The target is a DUF4783 domain-containing protein from Parapedobacter.

Target sequence: MEVKVKRVIKKAGVTITMCFLVIATLAHSNDVIDDIASCIRSANTKELSKYFSSTVSMTLMNDEGIYSRVQAEIILRDFFSKNTPTNVKVAHRLDSNPNFRYVVLNLETSKDAYRVSYKLTHNDNSFQVTEFRVEPIY

Starting minibinder sequence: SEEEEREIRRRIREEELDPLFAIIQEVGKRLAEQQAAGQAEEARATSRLLDFLFRQYRRIGAQP

Structure prediction before any mutation:
Amino acid sequence: MEVKVKRVIKKAGVTITMCFLVIATLAHSNDVIDDIASCIRSANTKELSKYFSSTVSMTLMNDEGIYSRVQAEIILRDFFSKNTPTNVKVAHRLDSNPNFRYVVLNLETSKDAYRVSYKLTHNDNSFQVTEFRVEPIY
Amino acid sequence: SEEEEREIRRRIREEELDPLFAIIQEVGKRLAEQQAAGQAEEARATSRLLDFLFRQYRRIGAQP
Repeated sequence: MEVKVKRVIKKAGVTITMCFLVIATLAHSNDVIDDIASCIRSANTKELSKYFSSTVSMTLMNDEGIYSRVQAEIILRDFFSKNTPTNVKVAHRLDSNPNFRYVVLNLETSKDAYRVSYKLTHNDNSFQVTEFRVEPIY
Repeated sequence: SEEEEREIRRRIREEELDPLFAIIQEVGKRLAEQQAAGQAEEARATSRLLDFLFRQYRRIGAQP
């Protein structure tokens, strides 16, 4: 009787530990899309640029170009200095493909509202932003 | 008022964009299936359609 009870308690303890590890893993798991949205919300262009590929196709309203990661950081720092983020919402995401993700954000700022869209491409064992667009919402 | 009219147009655009993005998601799912199945020619055609749909999404979203 006592031996069977000790085995059940051990099995229950292992099961609870496994559930706790799964819950803790889920609690620490962050979606890269949510992390990028947070960087945009806080205008943290230094952290945001870490998600960028070494070169990124960037469009700000009517200005389109291909920039280095450092150039993109500078451009976005200037943009956010003139358009301070006040609210960010992930409007849509396409993440069904293992090779890329496409994300649309609604960005409200101190000046205007914008639609931000970006593409993550799987490259060198990580997802990196290869396209980043900021367009006005009229 | 002008602000009310702008807000109404914005809401209408967003309501049009939602079903378009649902189509984008379905096409994106089909692309992933074609790539997993090794269907390279079908995947190229599906990829071009997906690019077109993203362009339409952006065009509609940018309308005044």

All structures and binding outcomes here are computed predictions, not measurements.

## Candidate 1: R10A, L31I, A32S

Three substitutions fall in the binder's first helix, where Arg10, Leu31 and Ala32 rest against the target's Ile137, Phe100 and Asn97, respectively. The variant is predicted to bind less tightly than the starting design, which remains the current lead. No reliable bound arrangement emerges, and the loss cannot be assigned to any one substitution.

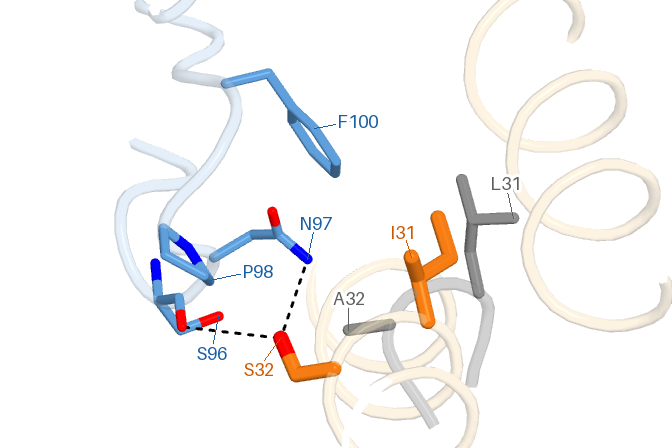
A32S and L31I near target Asn97 and Phe100, with old side chains in gray, new ones in orange and target residues in blue. Dashes in these pictures mark polar contacts in a single prediction; the text counts only contacts that most of the models share.

## Candidate 2: Q25K, G61A, A62S

Binder Gln25 hydrogen-bonds to the backbone of target Arg93. In the second helix, the Gly61 backbone bonds to target Arg115, while Ala62 grazes target Arg115 and Tyr138. For this variant, the predicted strength of binding shrinks sharply. Its placement is uncertain. A lysine near an arginine may be repelled, or a methyl group at position 61 may crowd a close backbone approach.

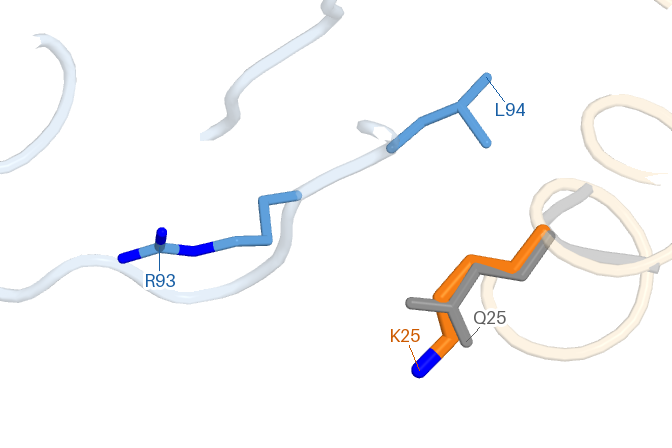
Q25K beside target Arg93 and Leu94, with the variant overlaid on the lead's pose.

## Candidate 3: R58F

Arg58, in the binder's second helix, hydrogen-bonds to target Tyr102 and lies against target Arg133 despite their shared positive charge. With R58F, the binder is predicted to rank far below the current lead. It has no dependable docked position. Arginines can stack through their flat guanidinium groups, so nearby like charges need not be a flaw, and a rigid, nonpolar ring may suit this polar patch poorly.

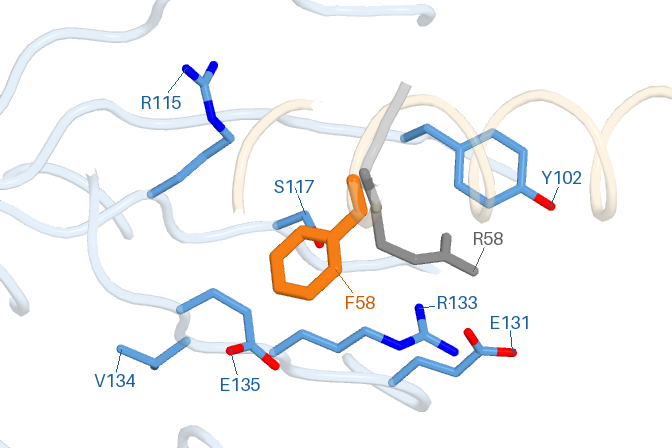
R58F among target Tyr102, Arg115, Ser117, Arg133 and Glu135.

## Candidate 4: D18L, F54R, A62L

Binder Asp18 hydrogen-bonds to target His92, Phe54 sits against target Leu94 and Tyr102, and Ala62 brushes target Arg115 and Tyr138. For this binder, the three substitutions are expected to hinder binding severely. The bound geometry is unresolved. Placing a charged arginine against a hydrophobic patch is a plausible cause, though the other substitutions may contribute.

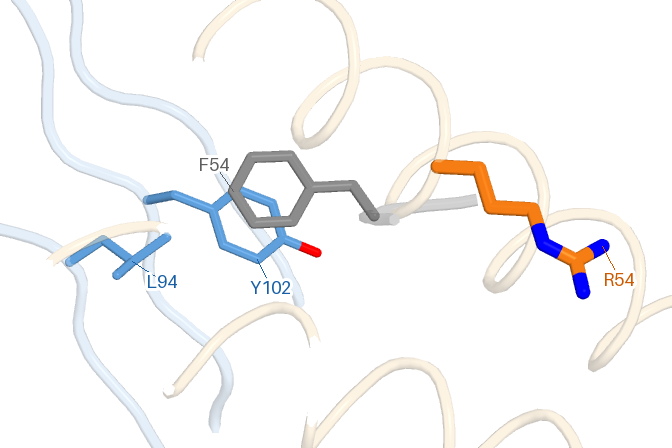
F54R next to target Leu94 and Tyr102.

## Candidate 5: E15A

Glu15, in the binder's first helix, makes no lasting contact with the target. The prediction for E15A is that it enhances binding, and this variant becomes the current lead. Ala15 makes no lasting contact either, so the contacts do not explain the gain. Alanine favors helices and might steady the binder's fold.

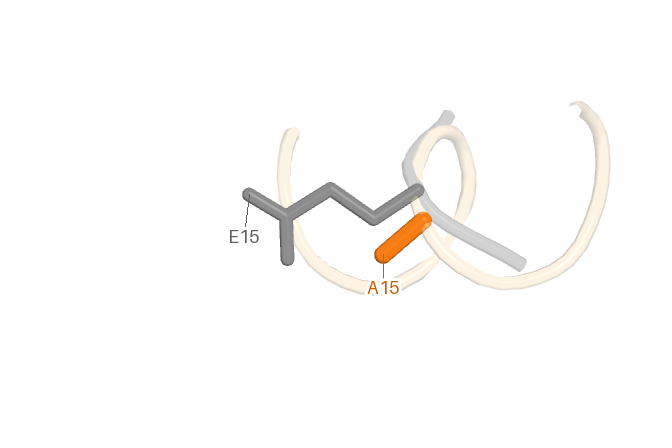
E15A on the binder, with no target residue near enough to be drawn.

## Candidate 6: L50F

Leu50, in the binder's second helix, nestles against target Leu94 and Phe100. The computed outcome of L50F is a strongly destabilized complex. No trustworthy pose is found. Both side chains are hydrophobic, so shape is the likelier problem: a broad, flat ring may not fit where a branched leucine does.

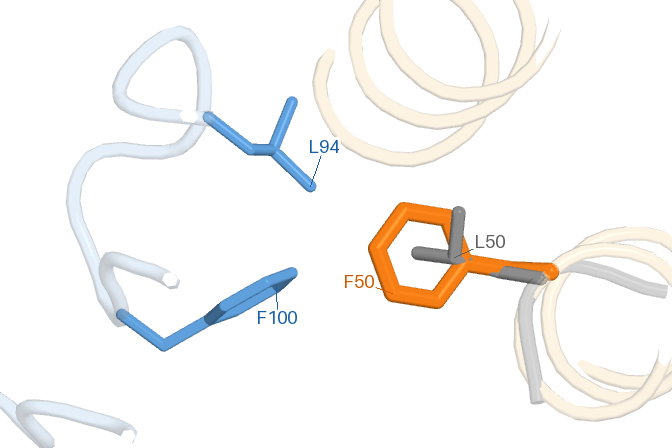
L50F near target Leu94 and Phe100, superimposed on the lead's pose.

## Candidate 7: L17Y

Leu17, in the binder's first helix, only skims target His92 and Arg115. The L17Y variant is predicted to bind far less tightly than the current lead. Its contacts cannot be established. A position with little contact can still have little room, and the longer tyrosine may crowd the target or disturb the binder's own helices.

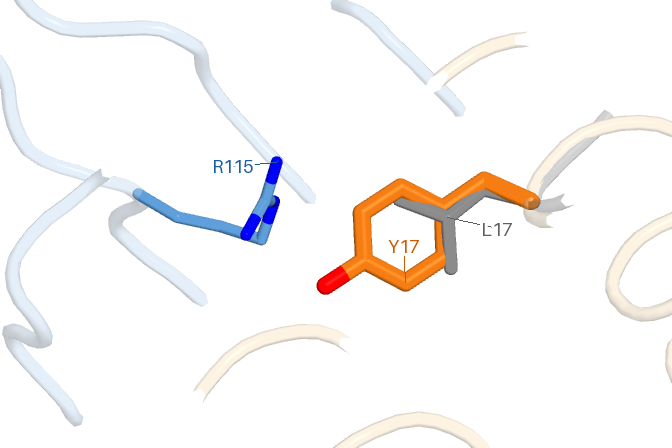
L17Y near target Arg115, overlaid on the lead's pose.

## Candidate 8: F21L, Y57H, R58M

In the current lead, Phe21 covers target His92, Arg93 and Leu94. Binder Tyr57 hydrogen-bonds to target His92 and touches Val104, while binder Arg58 lies along target Arg133. For the triple variant, modelled binding strength falls steeply. No convincing complex forms. Shrinking two aromatic side chains and removing a charge could each matter, and this candidate cannot separate them.

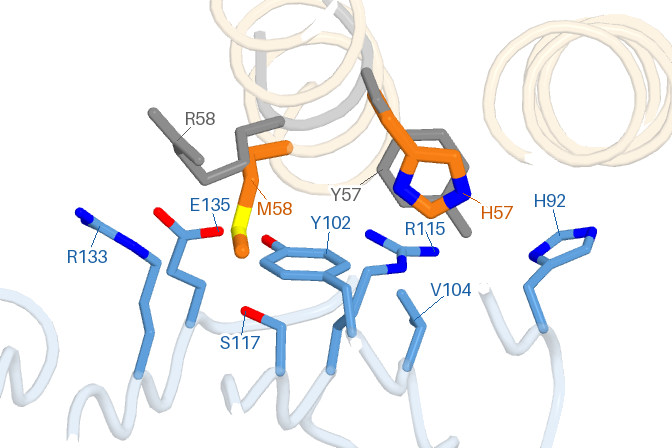
R58M and Y57H placed on the lead's pose, near target His92, Tyr102, Val104 and Arg133.

## Candidate 9: Q25E

Binder Gln25 hydrogen-bonds to the backbone of target Arg93, and Q25E replaces its amide with a carboxylate of similar size. The variant is predicted to rank alongside the current lead, which is retained. Glu25 loses the bond and only lightly touches target Arg93 and Leu94. The bond may be dispensable here, or attraction to the arginine may offset its loss.

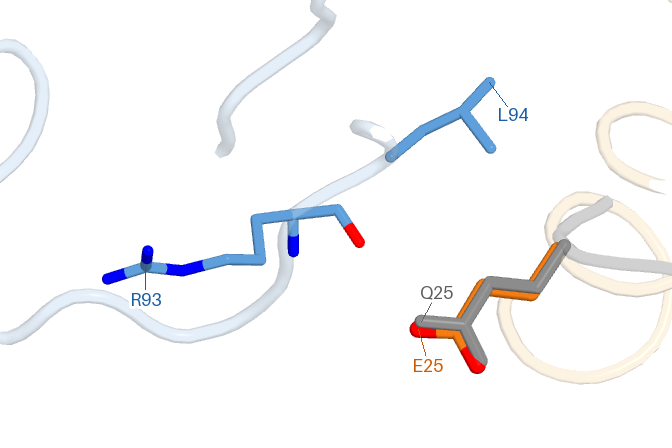
Q25E beside target Arg93 and Leu94.

## Candidate 10: R58M

Binder Arg58, which lies against target Arg133, now changes to methionine alone. For this binder, R58M greatly hinders predicted binding. Met58 touches target Ser117 and Arg133, and the binder shifts. Its Leu50 and Asp51 reach target Tyr102 and its Phe21 reaches target Val104, but its Phe54 leaves target Leu94. A long, flexible side chain appears insufficient, suggesting that the guanidinium group helps position the helix.

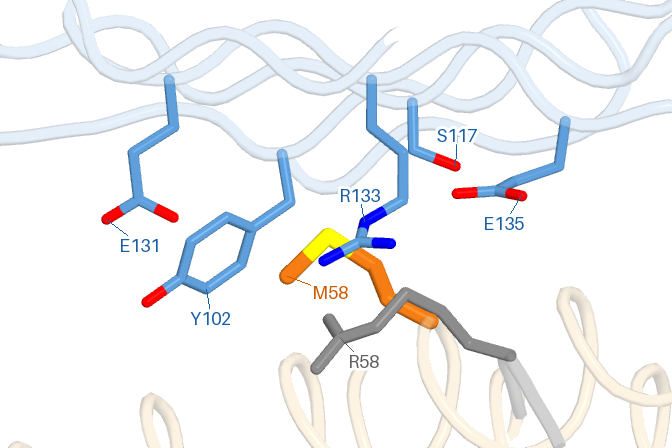
R58M among target Tyr102, Ser117, Arg133 and Glu135.

## Candidate 11: F54L, Y57S

Two aromatic residues in the binder's second helix become smaller. Phe54 contacts target Leu94 and Tyr102, while Tyr57 bonds to target His92 and leans on His92 and Val104. The prediction for this pair is enhanced binding, and both substitutions join E15A in the current lead.

Leu54 keeps the same partners, whereas Ser57 has no stable target contact. Binder Leu17, Phe21 and Ile24 gain contacts with target His92, Val104 and Leu94, respectively. Meanwhile, binder Arg6 leaves target Tyr138, Asp18 loses its bond to target His92, and Phe21 leaves target Leu94. Removing the bulky tyrosine may let the first helix settle differently, though neither substitution is tested alone.

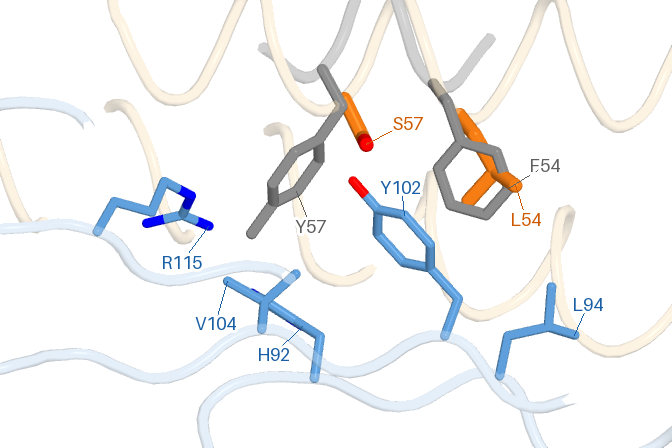
F54L and Y57S near target His92, Leu94, Tyr102 and Val104.

## Candidate 12: R58F

In the new lead, Arg58 hydrogen-bonds to target Tyr102 and rests on target Arg133. The modelled outcome of R58F is a greatly destabilized complex. Again the binder cannot be placed reliably. Seeing the same result in two backgrounds suggests that the preference for arginine does not depend on having aromatic neighbors at binder positions 54 and 57.

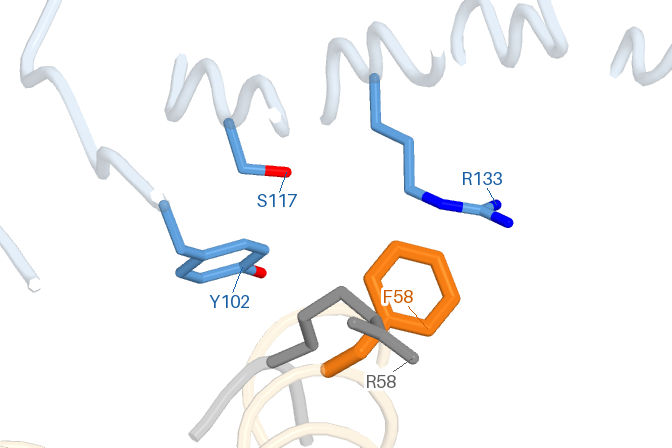
R58F beside target Tyr102, Ser117 and Arg133.

## Candidate 13: F21W, R58F

Binder Phe21 contacts target His92, Arg93, Tyr102 and Val104, and binder Arg58 engages target Tyr102 and Arg133. The double variant is predicted to bind much less tightly than the current lead.

Trp21 lies on target His92, Leu94 and Val104, and Phe58 on target Arg115, Ser117, Arg133 and Glu135. Binder Leu17 and Gln25 lose contacts. The phenyl ring sits among polar groups to which it offers no ordinary hydrogen bond. Since R58F alone is already very costly, this result says little about Trp21.

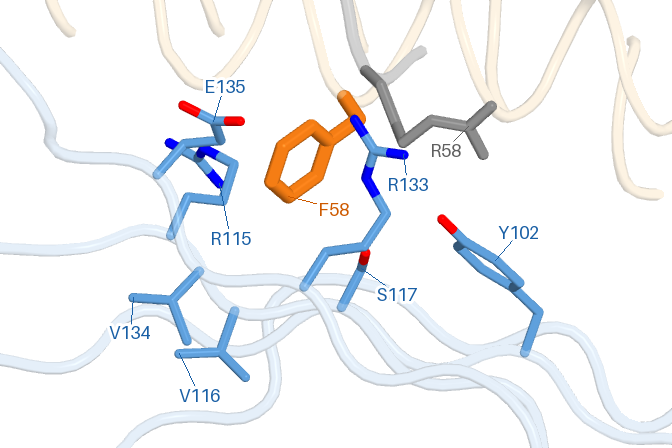
R58F among target Tyr102, Arg115, Ser117, Arg133 and Glu135.

## Candidate 14: Q25G

In the current lead, Gln25 hydrogen-bonds to target Arg93, Asp95 and Ser96 and touches Leu94, following a strand into a loop. For the Q25G variant, the computed strength of binding shrinks greatly. Gly25 retains only a backbone bond to target Ser96, and binder Leu17, Phe21 and Lys29 also lose contacts. Glycine removes the side chain and tends to loosen helices. The earlier tolerance of glutamate suggests that length and helix stability may matter more than the amide itself.

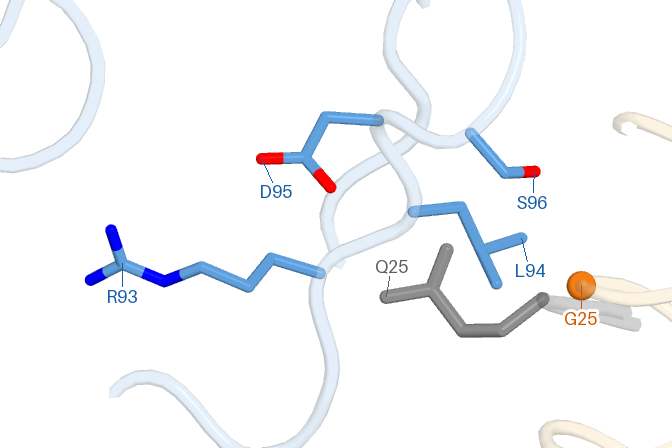
Q25G beside target Arg93, Leu94, Asp95 and Ser96.

## Candidate 15: F21W, A32T, L54F

Binder Phe21 sits on target His92, Arg93, Tyr102 and Val104. Ala32 touches Asn97 in the target's loop, and Leu54 meets target Leu94 and Tyr102. With these substitutions, the binder is expected to rank above the current lead, and all three are carried forward.

Trp21 keeps the old partners and adds target Leu94. Thr32 hydrogen-bonds to target Asn97, and the restored Phe54 extends its reach to target Phe100. Binder Arg58 also gains target Glu135, although Leu17 and Gln25 give up some contacts. Larger rings plausibly cover the hydrophobic patch more fully while a hydroxyl suits the polar loop, but the credit belongs to the set.

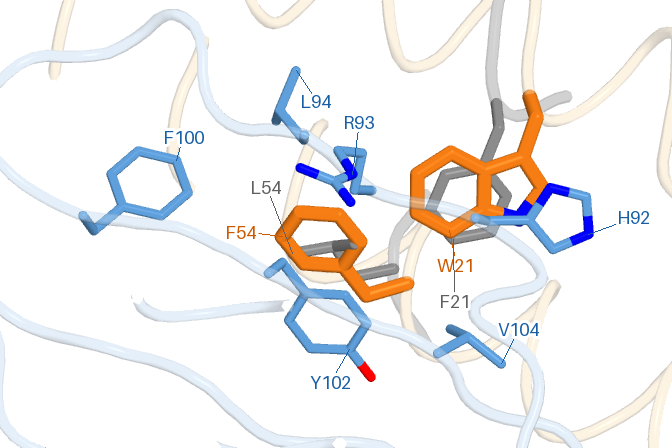
F21W and L54F against target His92, Arg93, Leu94, Phe100, Tyr102 and Val104.

## Candidate 16: W21F, Q35L

Binder Trp21 spans target His92, Arg93, Leu94, Tyr102 and Val104, while Gln35 hydrogen-bonds to target Asn97 and Asn99. For this binder, the pair is predicted to hinder binding heavily. There is no credible pose to inspect. Phenylalanine serves at position 21 in earlier leads, which casts suspicion on leucine's inability to bond with the loop, though the smaller ring may also contribute.

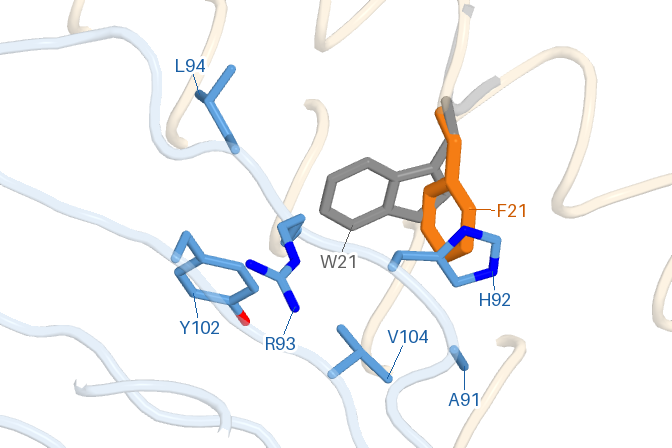
W21F overlaid on the lead's pose, near target His92, Leu94, Tyr102 and Val104.

## Candidate 17: F54E

Binder Phe54 presses against target Leu94, Phe100 and Tyr102. The prediction for F54E is sharply reduced binding. Glu54 keeps only the tyrosine contact. Binder Leu50 and Asp51 gain contacts with that tyrosine, while binder Arg58 loses both its bond to it and its contact with target Glu135. A carboxylate is probably costly to bury here, consistent with leucine and phenylalanine both being accepted.

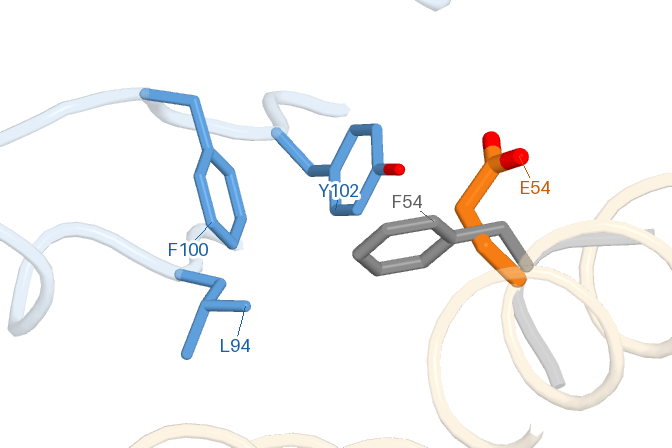
F54E beside target Leu94, Phe100 and Tyr102.

## Candidate 18: L50G

Binder Leu50 contacts target Leu94 and Phe100. The computed outcome of L50G is a much less stable complex. The backbones of binder Gly50 and Asp51 now bond to target Tyr102, but Phe54 loses target Leu94 and Phe100, and Arg58 loses its bond to the tyrosine. Binder Arg13 also approaches the like-charged target Arg115. Taken with L50F, this suggests that leucine acts as a hydrophobic spacer whose size keeps the helix seated.

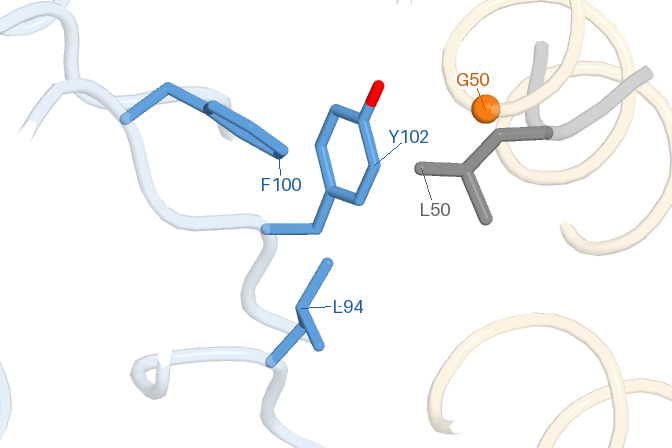
L50G near target Leu94, Phe100 and Tyr102.

## Candidate 19: R58H

Binder Arg58 hydrogen-bonds to target Tyr102 and lies against target Arg133 and Glu135. The R58H variant is predicted to bind far less tightly than the current lead.

His58 still touches target Arg133 and Glu135 but bonds to Ser117 instead. Binder Asp51 gains a hydrogen bond to target Tyr102 and a salt bridge to target Lys119, while binder Phe54 loses target Leu94 and Phe100. As with methionine, new polar contacts apparently fail to repay the lost hydrophobic packing.

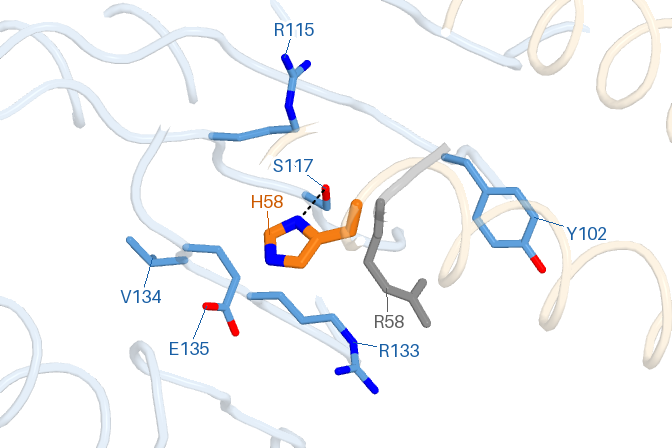
R58H among target Tyr102, Ser117, Arg133 and Glu135.

## What the predictions favor

The best design overall is candidate 15, predicted to bind far better than the start. It carries E15A, F21W, A32T and Y57S, with position 54 returned to phenylalanine, and its interface is modelled with confidence.

Final sequence: SEEEEREIRRRIREAELDPLWAIIQEVGKRLTEQQAAGQAEEARATSRLLDFLFRQSRRIGAQP

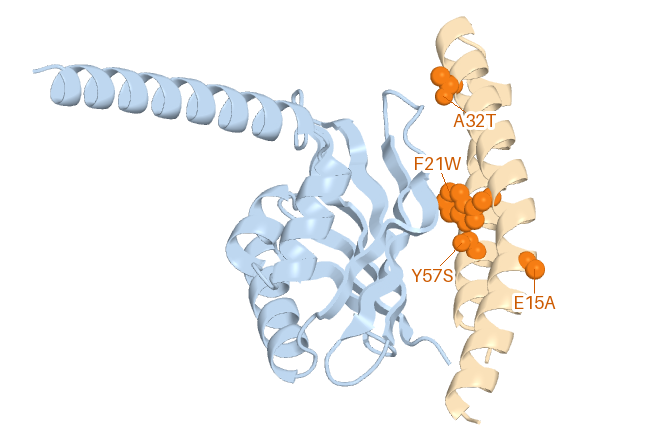
The final complex, with the target in pale blue, the binder in pale orange and side chains that differ from the start as orange spheres.

The predictions favor hydrophobic coverage of the target surface around Leu94, Phe100, Tyr102 and Val104. The binder supplies it with a large aromatic residue at position 21, leucine at 50, and phenylalanine or leucine at 54. The best combination pairs Trp21 and Phe54 with a small serine at 57.

Around this core, the predictions favor polar side chains. Binder Arg58 sits by target Tyr102, Arg133 and Glu135, and outperforms phenylalanine, methionine and histidine despite the neighboring positive charge. Glutamine at binder position 25 meets the backbone of target Arg93, with glutamate tolerated in an earlier lead. Binder Thr32 and Gln35 offer hydrogen bonds to the target's Asn97 and Asn99 loop. Away from the interface, alanine is preferred to glutamate at binder position 15.

The changes to avoid in the binder are replacing Arg58, putting a charge at 54, placing glycine at 25 or 50, and swapping leucine for an aromatic ring at 17 or 50.